# Designing a nanobody against a DUF433 domain-containing protein

The target, a DUF433 domain-containing protein from Chloroflexota: MIPAAPTITIPLHTDEEGVIRVGKSRVRLEQIIHAYYLGETPEGIVDSFPSLTTSDVYAVVAYYLANRQAVDAYVRQRDEQVEQIIHEMQSNLTPEARDLRTRLRAYKDDQKKHQ

The starting nanobody, numbered sequentially along its chain: QVQLVESGGGSVQAGGSLRLSCAASGNIDIVLMYGWFRQGPGKEREGVASILVVLGDTYYTDSVKGRFTISQDNAKNTIYLQMNSLKPEDTAMYFCAGGRRLRPKALKVEQYDYWGRGTQVTVSS

Here is the predicted structure of the unmutated complex.
């Protein structure tokens, strides 16, 4: 049976810190968008983020394609916030701690792809 | 830069309605939230309503809940404040604001980066 007025709810919400998250998970919207930009299919994204359903990921990608300008602006702002945090940490770090932060940043970039 | 221009202010009897408009222009694709603020005589500027651009969530200060509605029309780059059941205490200069950082419940002046010049709303008893 097909509902007379079928709708789906896009599984996105903004938490109290202003972070947009997906479904009932801790996955952030920008993680999905970054994976999509790297060429991952929705199915590949689900493999990387097993707390999400295939329906969740397809809905998020569809929402993104319909709202590119706003979502791109949001993702850029999130990336800038991360860079600002890194910059503030750099101003207080020894050379050894700075090296560790660089390695952690590379790890977080890899984690976005495989979460 | 981002430019915000308010319109729709005026005088109205208590119980009446007004709709404010805020036309946004310039580099507006970096604006992730909009707000309406007001400042009465001798008072500090206070948040009235805000809207998040991406998902469209809205927030209101308690004194206007149920009476005011913030909305956006992305095709016209315009943000509205529908004000119903107006009271004399709603008399103020009303300002549109835009913010680059997405924040829920964004009703604080320091959370906004861009400001209009304001439009006067006067509610007589």
């Amino acid at each position: 049976m097909i509902p007379a007025a079928p709708t789906i709810t896009i599984p996105l919400h903004t938490d109290e810190e202003g972070v947009i998250r997906v479904g009932k998970s801790r996955v952030r919207l920008e993680q999905i968008i970054h994976a999509y930009y790297l060429g991952e299919t929705p199915e590949g994204i689900v493999d990387s983020f097993p707390s999400l359903t295939t329906s969740d990921v397809y809905a998020v990608v569809a929402y993104y394609l319909a709202n590119r300008q706003a979502v791109d602006a949001y993702v850029r702002q999130r990336d800038e916030q991360v860079e600002q945090i890194i910059h503030e940490m750099q101003s207080n770090l020894t050379p050894e701690a700075r090296d560790l932060r660089t390695r952690l940043r590379a790890y977080k970039d890899d984690q976005k792809k495989h979460q | 830069q981002v430019q915000l221009v308010e319109s729709g202010g005026g005088s109205v009897q208590a119980g009446g309605s007004l709709r404010l408009s805020c036309a946004a222009s310039g580099n507006i694709d970096i604006v992730l939230m909009y707000g309406w603020f007001r400042q009465g005589p001798g008072k500090e500027r206070e948040g009235v309503a805000s809207i998040l651009v991406v998902l469209g969530d809205t927030y209101y200060t308690d004194s206007v809940k149920g009476r005011f509605t913030i909305s956006q029309d992305n095709a016209k780059n315009t943000i509205y404040l529908q004000m119903n059941s107006l009271k004399p205490e709603d008399t103020a200069m009303y300002f549109c604001a835009g913010g680059r950082r997405l924040r829920p419940k964004a009703l604080k002046v320091e959370q906004y980066d861009y400001w209009g010049r304001g439009t006067q709303v006067t509610v007589s008893s």

All structures here are computer models, and all binding effects are predicted from them rather than measured.

## 1. Asp57Val

Does Asp57Val, in the binder's CDR2, hurt or help binding?

Prediction: It hurts greatly. Asp57 hydrogen-bonds to Thr14 on a target strand. Valine's side chain cannot make that bond, which may be why the mutant finds no reliable binding position. The starting design remains the current lead.

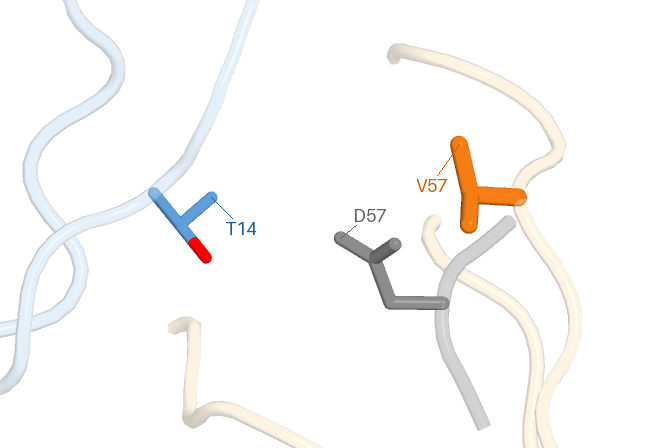
Asp57Val beside target Thr14, with the old side chain gray, the new one orange and target residues blue. The close-ups each come from a single predicted structure, whose polar contacts are dashed; a bond that most other predictions lack is treated as absent in the text.

## 2. Ile30Thr

Does Ile30Thr, in CDR1, loosen the binder's hold?

Prediction: No, the hold becomes firmer. Neither residue touches the target consistently, so the contacts do not explain the gain. This mutant becomes the current lead.

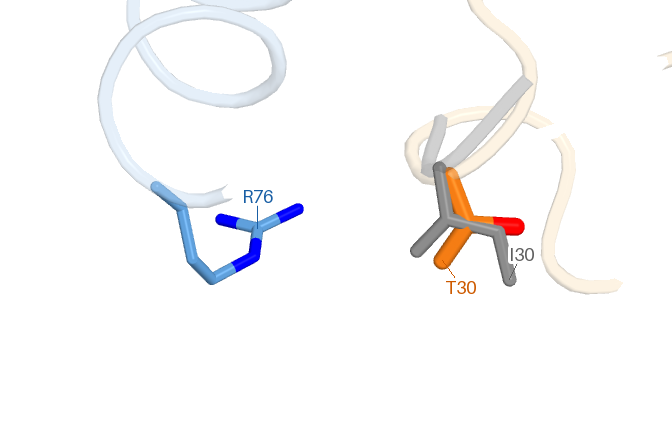
Ile30Thr near target Arg76.

## 3. Gly99Arg

Is Gly99Arg, in CDR3, likely to harm the interaction?

Prediction: Yes, severely. Gly99 makes no lasting target contact, yet the mutant cannot be docked with confidence. Perhaps the loop needs glycine's small size or backbone freedom to keep its shape. The mutation is dropped.

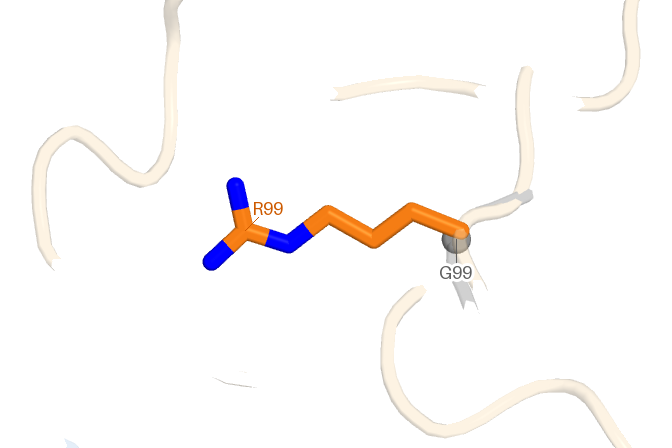
Gly99Arg laid onto the earlier design's pose, with no target residue close enough to draw.

## 4. Asp29Asn + Thr30Ser + Leu55Phe

Is Asp29Asn + Thr30Ser + Leu55Phe favourable or unfavourable for binding?

Prediction: Strongly unfavourable. In CDR1, Asp29 only grazes the target and Thr30 has no regular contact, whereas CDR2's Leu55 nestles against target Leu12, His13, Ile20 and Tyr63. The mutant has no convincing placement. A rigid ring may crowd that patch, though any of the three mutations could be responsible. None is kept.

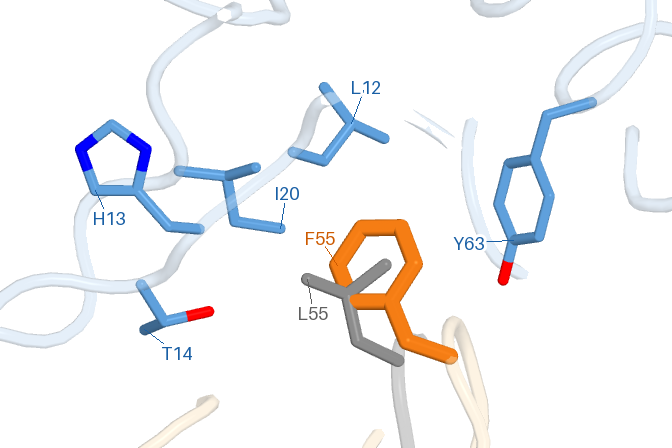
Leu55Phe among target Leu12, His13, Thr14, Ile20 and Tyr63.

## 5. Arg101Asn

How should Arg101Asn, in CDR3, bind relative to the current lead?

Prediction: Less well. Arg101 lies against Gln77 on a target helix, and asparagine swaps that packing for a hydrogen bond to the same residue. The bond apparently does not repay the loss of the long, charged side chain. Arg101 stays.

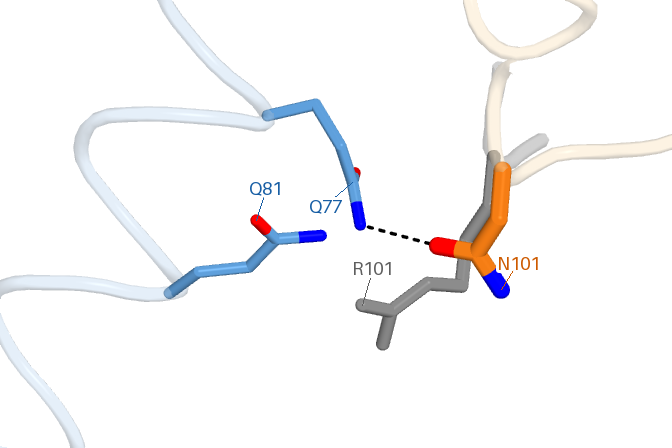
Arg101Asn beside target Gln77 and Gln81.

## 6. Leu52Asn + Pro104Lys

Does Leu52Asn + Pro104Lys help binding or hurt it?

Prediction: It helps. In CDR2, Leu52 only brushes target Thr14, while Asn52 hydrogen-bonds to it. In CDR3, Pro104 rests on target Thr14 and Glu16; Lys104 lies along Asp15 and Glu16 and forms a salt bridge with the latter. The binder's Val54 also shifts from target Ala70 to Val71, and its Leu102 picks up Ile20.

Both new side chains suit this polar, acidic stretch, though their contributions cannot be separated. The double mutant is now the current lead.

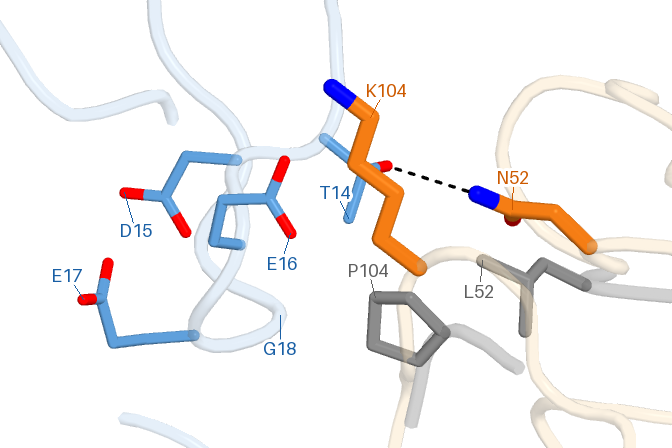
Leu52Asn + Pro104Lys beside target Thr14, Asp15 and Glu16.

## 7. Leu102Tyr

Does Leu102Tyr, in CDR3, weaken the grip on the target?

Prediction: No, the grip is about the same. Leu102 covers target Gly18, Ile20 and Tyr74. Tyrosine keeps the last two and adds packing and a hydrogen bond at Thr14. Elsewhere in the binder, Asp57 bonds to Thr14 while Asn52 lets go, Lys105 forms a salt bridge with target Glu16, and Val54 returns from Val71 to Ala70. The gains and losses seem to cancel, and Leu102 is retained.

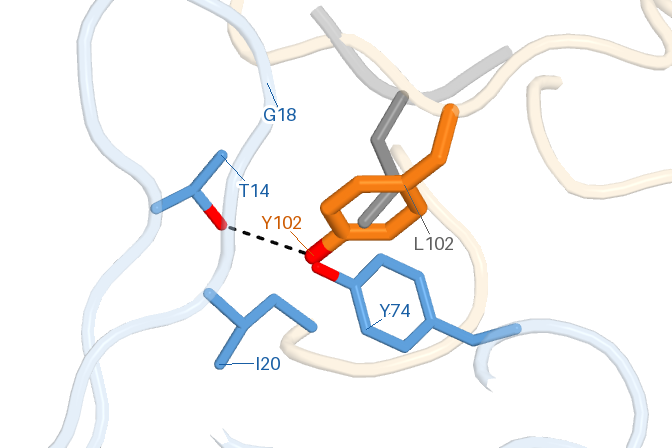
Leu102Tyr among target Thr14, Gly18, Ile20 and Tyr74.

## 8. Leu55Met + Arg101His

Would you expect Leu55Met + Arg101His to damage the interaction?

Prediction: Yes, badly. Met55 keeps leucine's contacts with target Leu12, His13 and Ile20 but exchanges Tyr63 for Thr14. Arg101 lightly touches target Gln77 and Gln81, and histidine only Gln77. The binder's Val54 also loses Val71. Poorer hydrophobic packing may be the cause, but the other replacement of Arg101 was also predicted to cost binding. Both mutations are discarded.

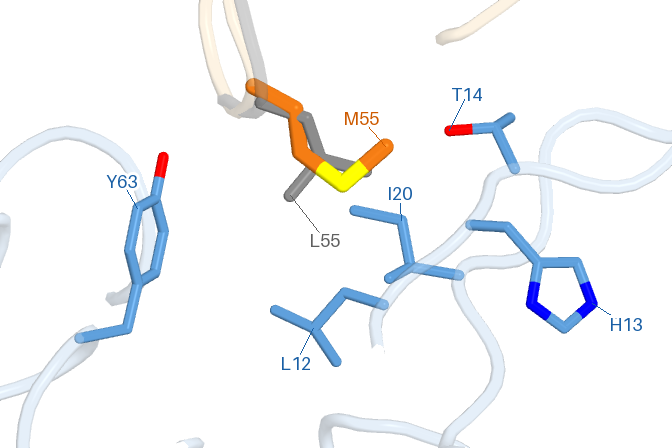
Leu55Met among target Leu12, His13, Thr14, Ile20 and Tyr63.

## 9. Leu32Gly + Leu102Ala

Is binding favoured or disfavoured by Leu32Gly + Leu102Ala?

Prediction: Heavily disfavoured. CDR1's Leu32 sits on target Ala73, Tyr74 and Gln77, and Leu102 meets Tyr74 too, along with Gly18 and Ile20. Shrinking both probably strips away much of the hydrophobic contact around that ring, and no dependable complex emerges. Both leucines stay.

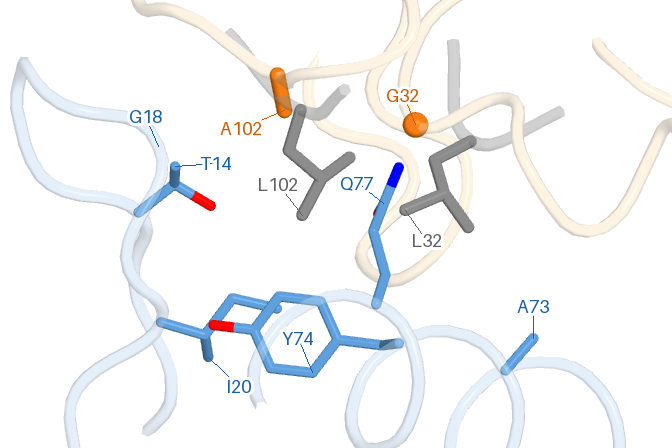
Leu32Gly + Leu102Ala around target Ile20, Ala73, Tyr74 and Gln77.

## 10. Ile28Thr + Asp57Glu + Lys108Arg

What binding outcome do you expect from Ile28Thr + Asp57Glu + Lys108Arg?

Prediction: An improvement on the current lead. Positions 28 in CDR1 and 108 in CDR3 make no persistent target contact before or after. Asp57 by now scarcely reaches target Thr14, whereas glutamate, one carbon longer, hydrogen-bonds to both its side chain and its backbone. That reach is a plausible explanation, although it is not tested alone. All three mutations enter the current lead.

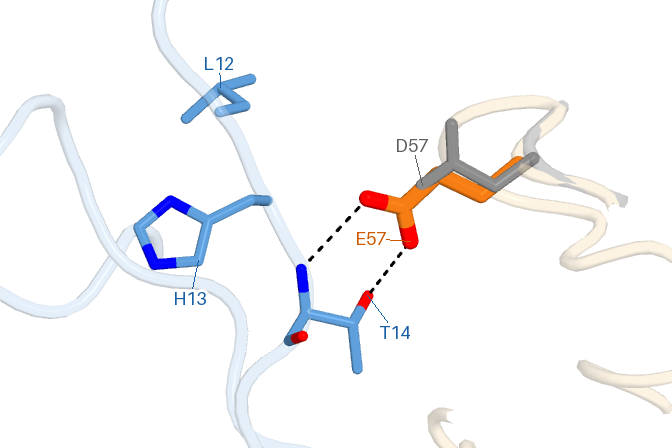
Asp57Glu beside target Leu12, His13 and Thr14.

## 11. Val53Leu + Leu55Gly

Does Val53Leu + Leu55Gly, both in CDR2, hurt or help?

Prediction: It hurts binding a great deal. Val53 skims target Ala70, and leucine merely adds a light touch on Tyr63. Gly55 makes a backbone hydrogen bond to Tyr63 but gives up all of leucine's packing. The binder's Val54 loses its own bond to Tyr63 and slides from Val71 to Ala70. The vacated hydrophobic patch is the likeliest problem, and the current lead stands.

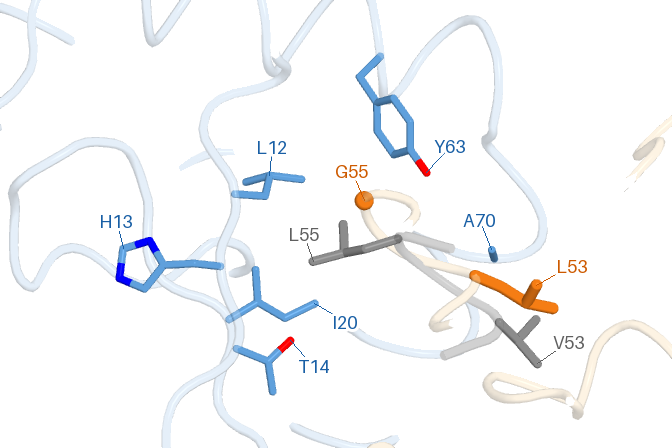
Val53Leu + Leu55Gly near target Leu12, Ile20, Tyr63 and Ala70.

## 12. Glu57Ile

Does Glu57Ile reduce how well the binder holds on?

Prediction: Yes, sharply. Both hydrogen bonds to target Thr14 vanish, isoleucine finds no steady partner, and the binder's Lys104 loses touch with Asp15. Like valine earlier, this lone mutation suggests that position 57 needs a hydrogen-bond acceptor. Glu57 stays.

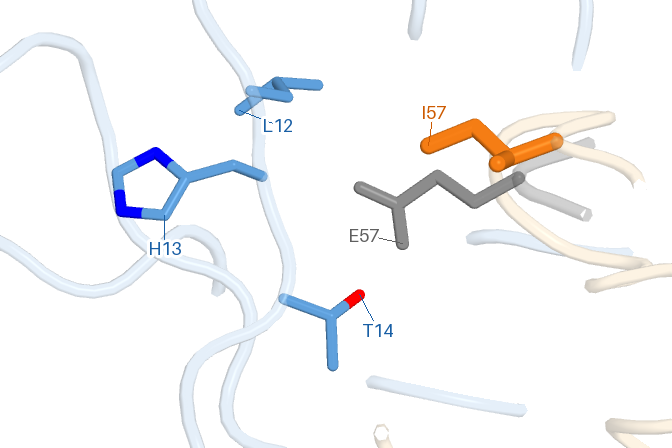
Glu57Ile beside target Leu12, His13 and Thr14.

## 13. Asp29Ser + Glu57Asn + Lys104Leu

Is Asp29Ser + Glu57Asn + Lys104Leu likely to set the interaction back?

Prediction: Yes, by a wide margin. Position 29 remains at the fringe of the site. Asn57, polar but shorter and uncharged, loses the bonds to target Thr14. Leu104 still lies on target Asp15 and Glu16 but cannot form the salt bridge. Either loss could matter, and the mutant is set aside.

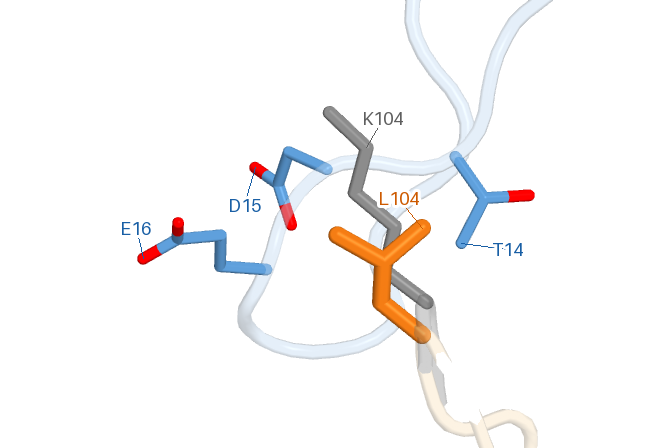
Lys104Leu beside target Thr14, Asp15 and Glu16.

## 14. Leu32Ile + Leu55Gln

Is Leu32Ile + Leu55Gln favourable or unfavourable?

Prediction: Very unfavourable for binding. Ile32 keeps target Gln77 but trades Tyr74 for Ala73. Gln55 replaces leucine's packing with hydrogen bonds to target Thr14 and the Leu12 backbone. In the binder, Lys104 gains a bond to Thr14's backbone, but Asn52 and Glu57 each lose a bond to that residue, and Val54 leaves Val71. The new polar contacts seem to displace existing ones while hydrophobic contact shrinks. Neither mutation is carried forward.

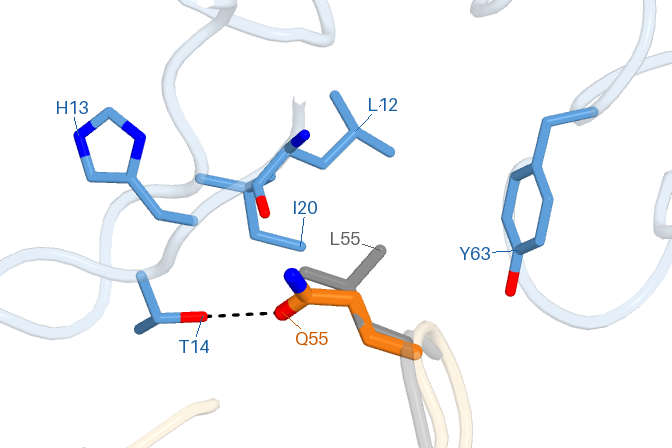
Leu55Gln among target Leu12, His13, Thr14, Ile20 and Tyr63.

## 15. Leu102Lys

How should Leu102Lys compare with the current lead?

Prediction: Binding is far poorer, and the model settles on no trustworthy arrangement. Lysine would bring a charge to the largely nonpolar surface of target Gly18, Ile20 and Tyr74. Since tyrosine is tolerated here, charge is a likelier culprit than size. Leu102 remains.

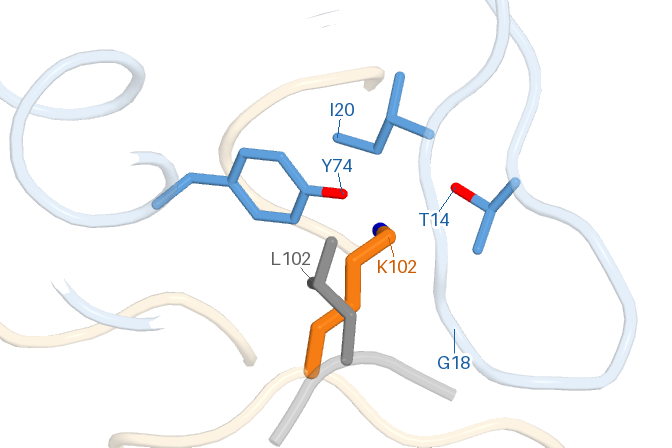
Leu102Lys among target Thr14, Gly18, Ile20 and Tyr74.

## 16. Leu55Thr + Glu57His

Does Leu55Thr + Glu57His help or hurt binding?

Prediction: It hurts severely. The smaller Thr55 keeps target Leu12 and Ile20 but loses His13 and Tyr63. His57 just brushes Leu12 and His13, without glutamate's bonds to Thr14. Both losses probably contribute, and the current lead is unchanged.

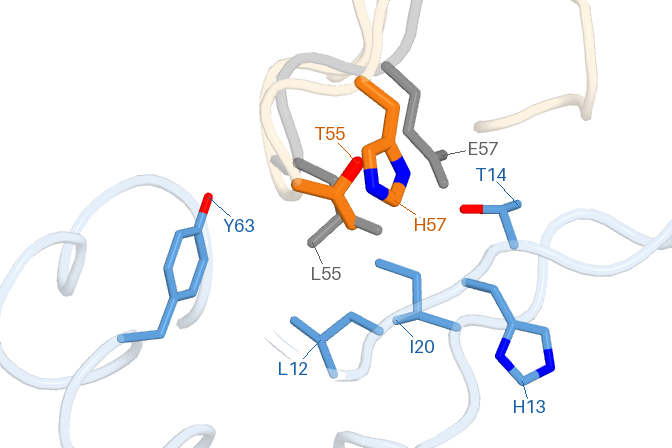
Leu55Thr + Glu57His among target Leu12, His13, Thr14, Ile20 and Tyr63.

## What this target wants from a binder

The best design is mutant 10, which carries Ile28Thr + Ile30Thr + Leu52Asn + Asp57Glu + Pro104Lys + Lys108Arg. It has a confidently modelled interface and is predicted to bind far better than the start.

Its sequence: QVQLVESGGGSVQAGGSLRLSCAASGNTDTVLMYGWFRQGPGKEREGVASINVVLGETYYTDSVKGRFTISQDNAKNTIYLQMNSLKPEDTAMYFCAGGRRLRKKALRVEQYDYWGRGTQVTVSS

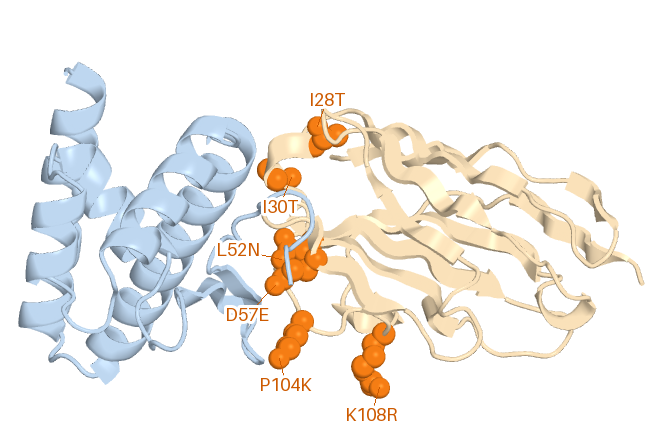
The final complex, with the target pale blue, the binder pale orange and side chains that differ from the start as orange spheres.

The predictions favour a hydrophobic centre. The binder's Leu55 covers target Leu12, His13, Ile20 and Tyr63; every replacement fares much worse, though always alongside other mutations. Val54 meets target Ile20, Val71 and Tyr74 and bonds to Tyr63 through its backbone. Leu32 and Leu102 both rest on target Tyr74, with tyrosine an acceptable substitute at 102.

At the polar edge, they favour Asn52 and a long acidic side chain at 57 to hydrogen-bond with target Thr14, and a positive side chain at 104 to pair with target Glu16. Threonine is preferred to isoleucine at 30, and in the final model the backbones of Thr30 and Arg100 both bond to target Gln77.

The predictions argue against hydrophobic residues at 57, lysine at 102, arginine in place of Gly99, shortening Arg101 and shrinking the interface leucines. Above all, they disfavour giving up good packing to gain a hydrogen bond.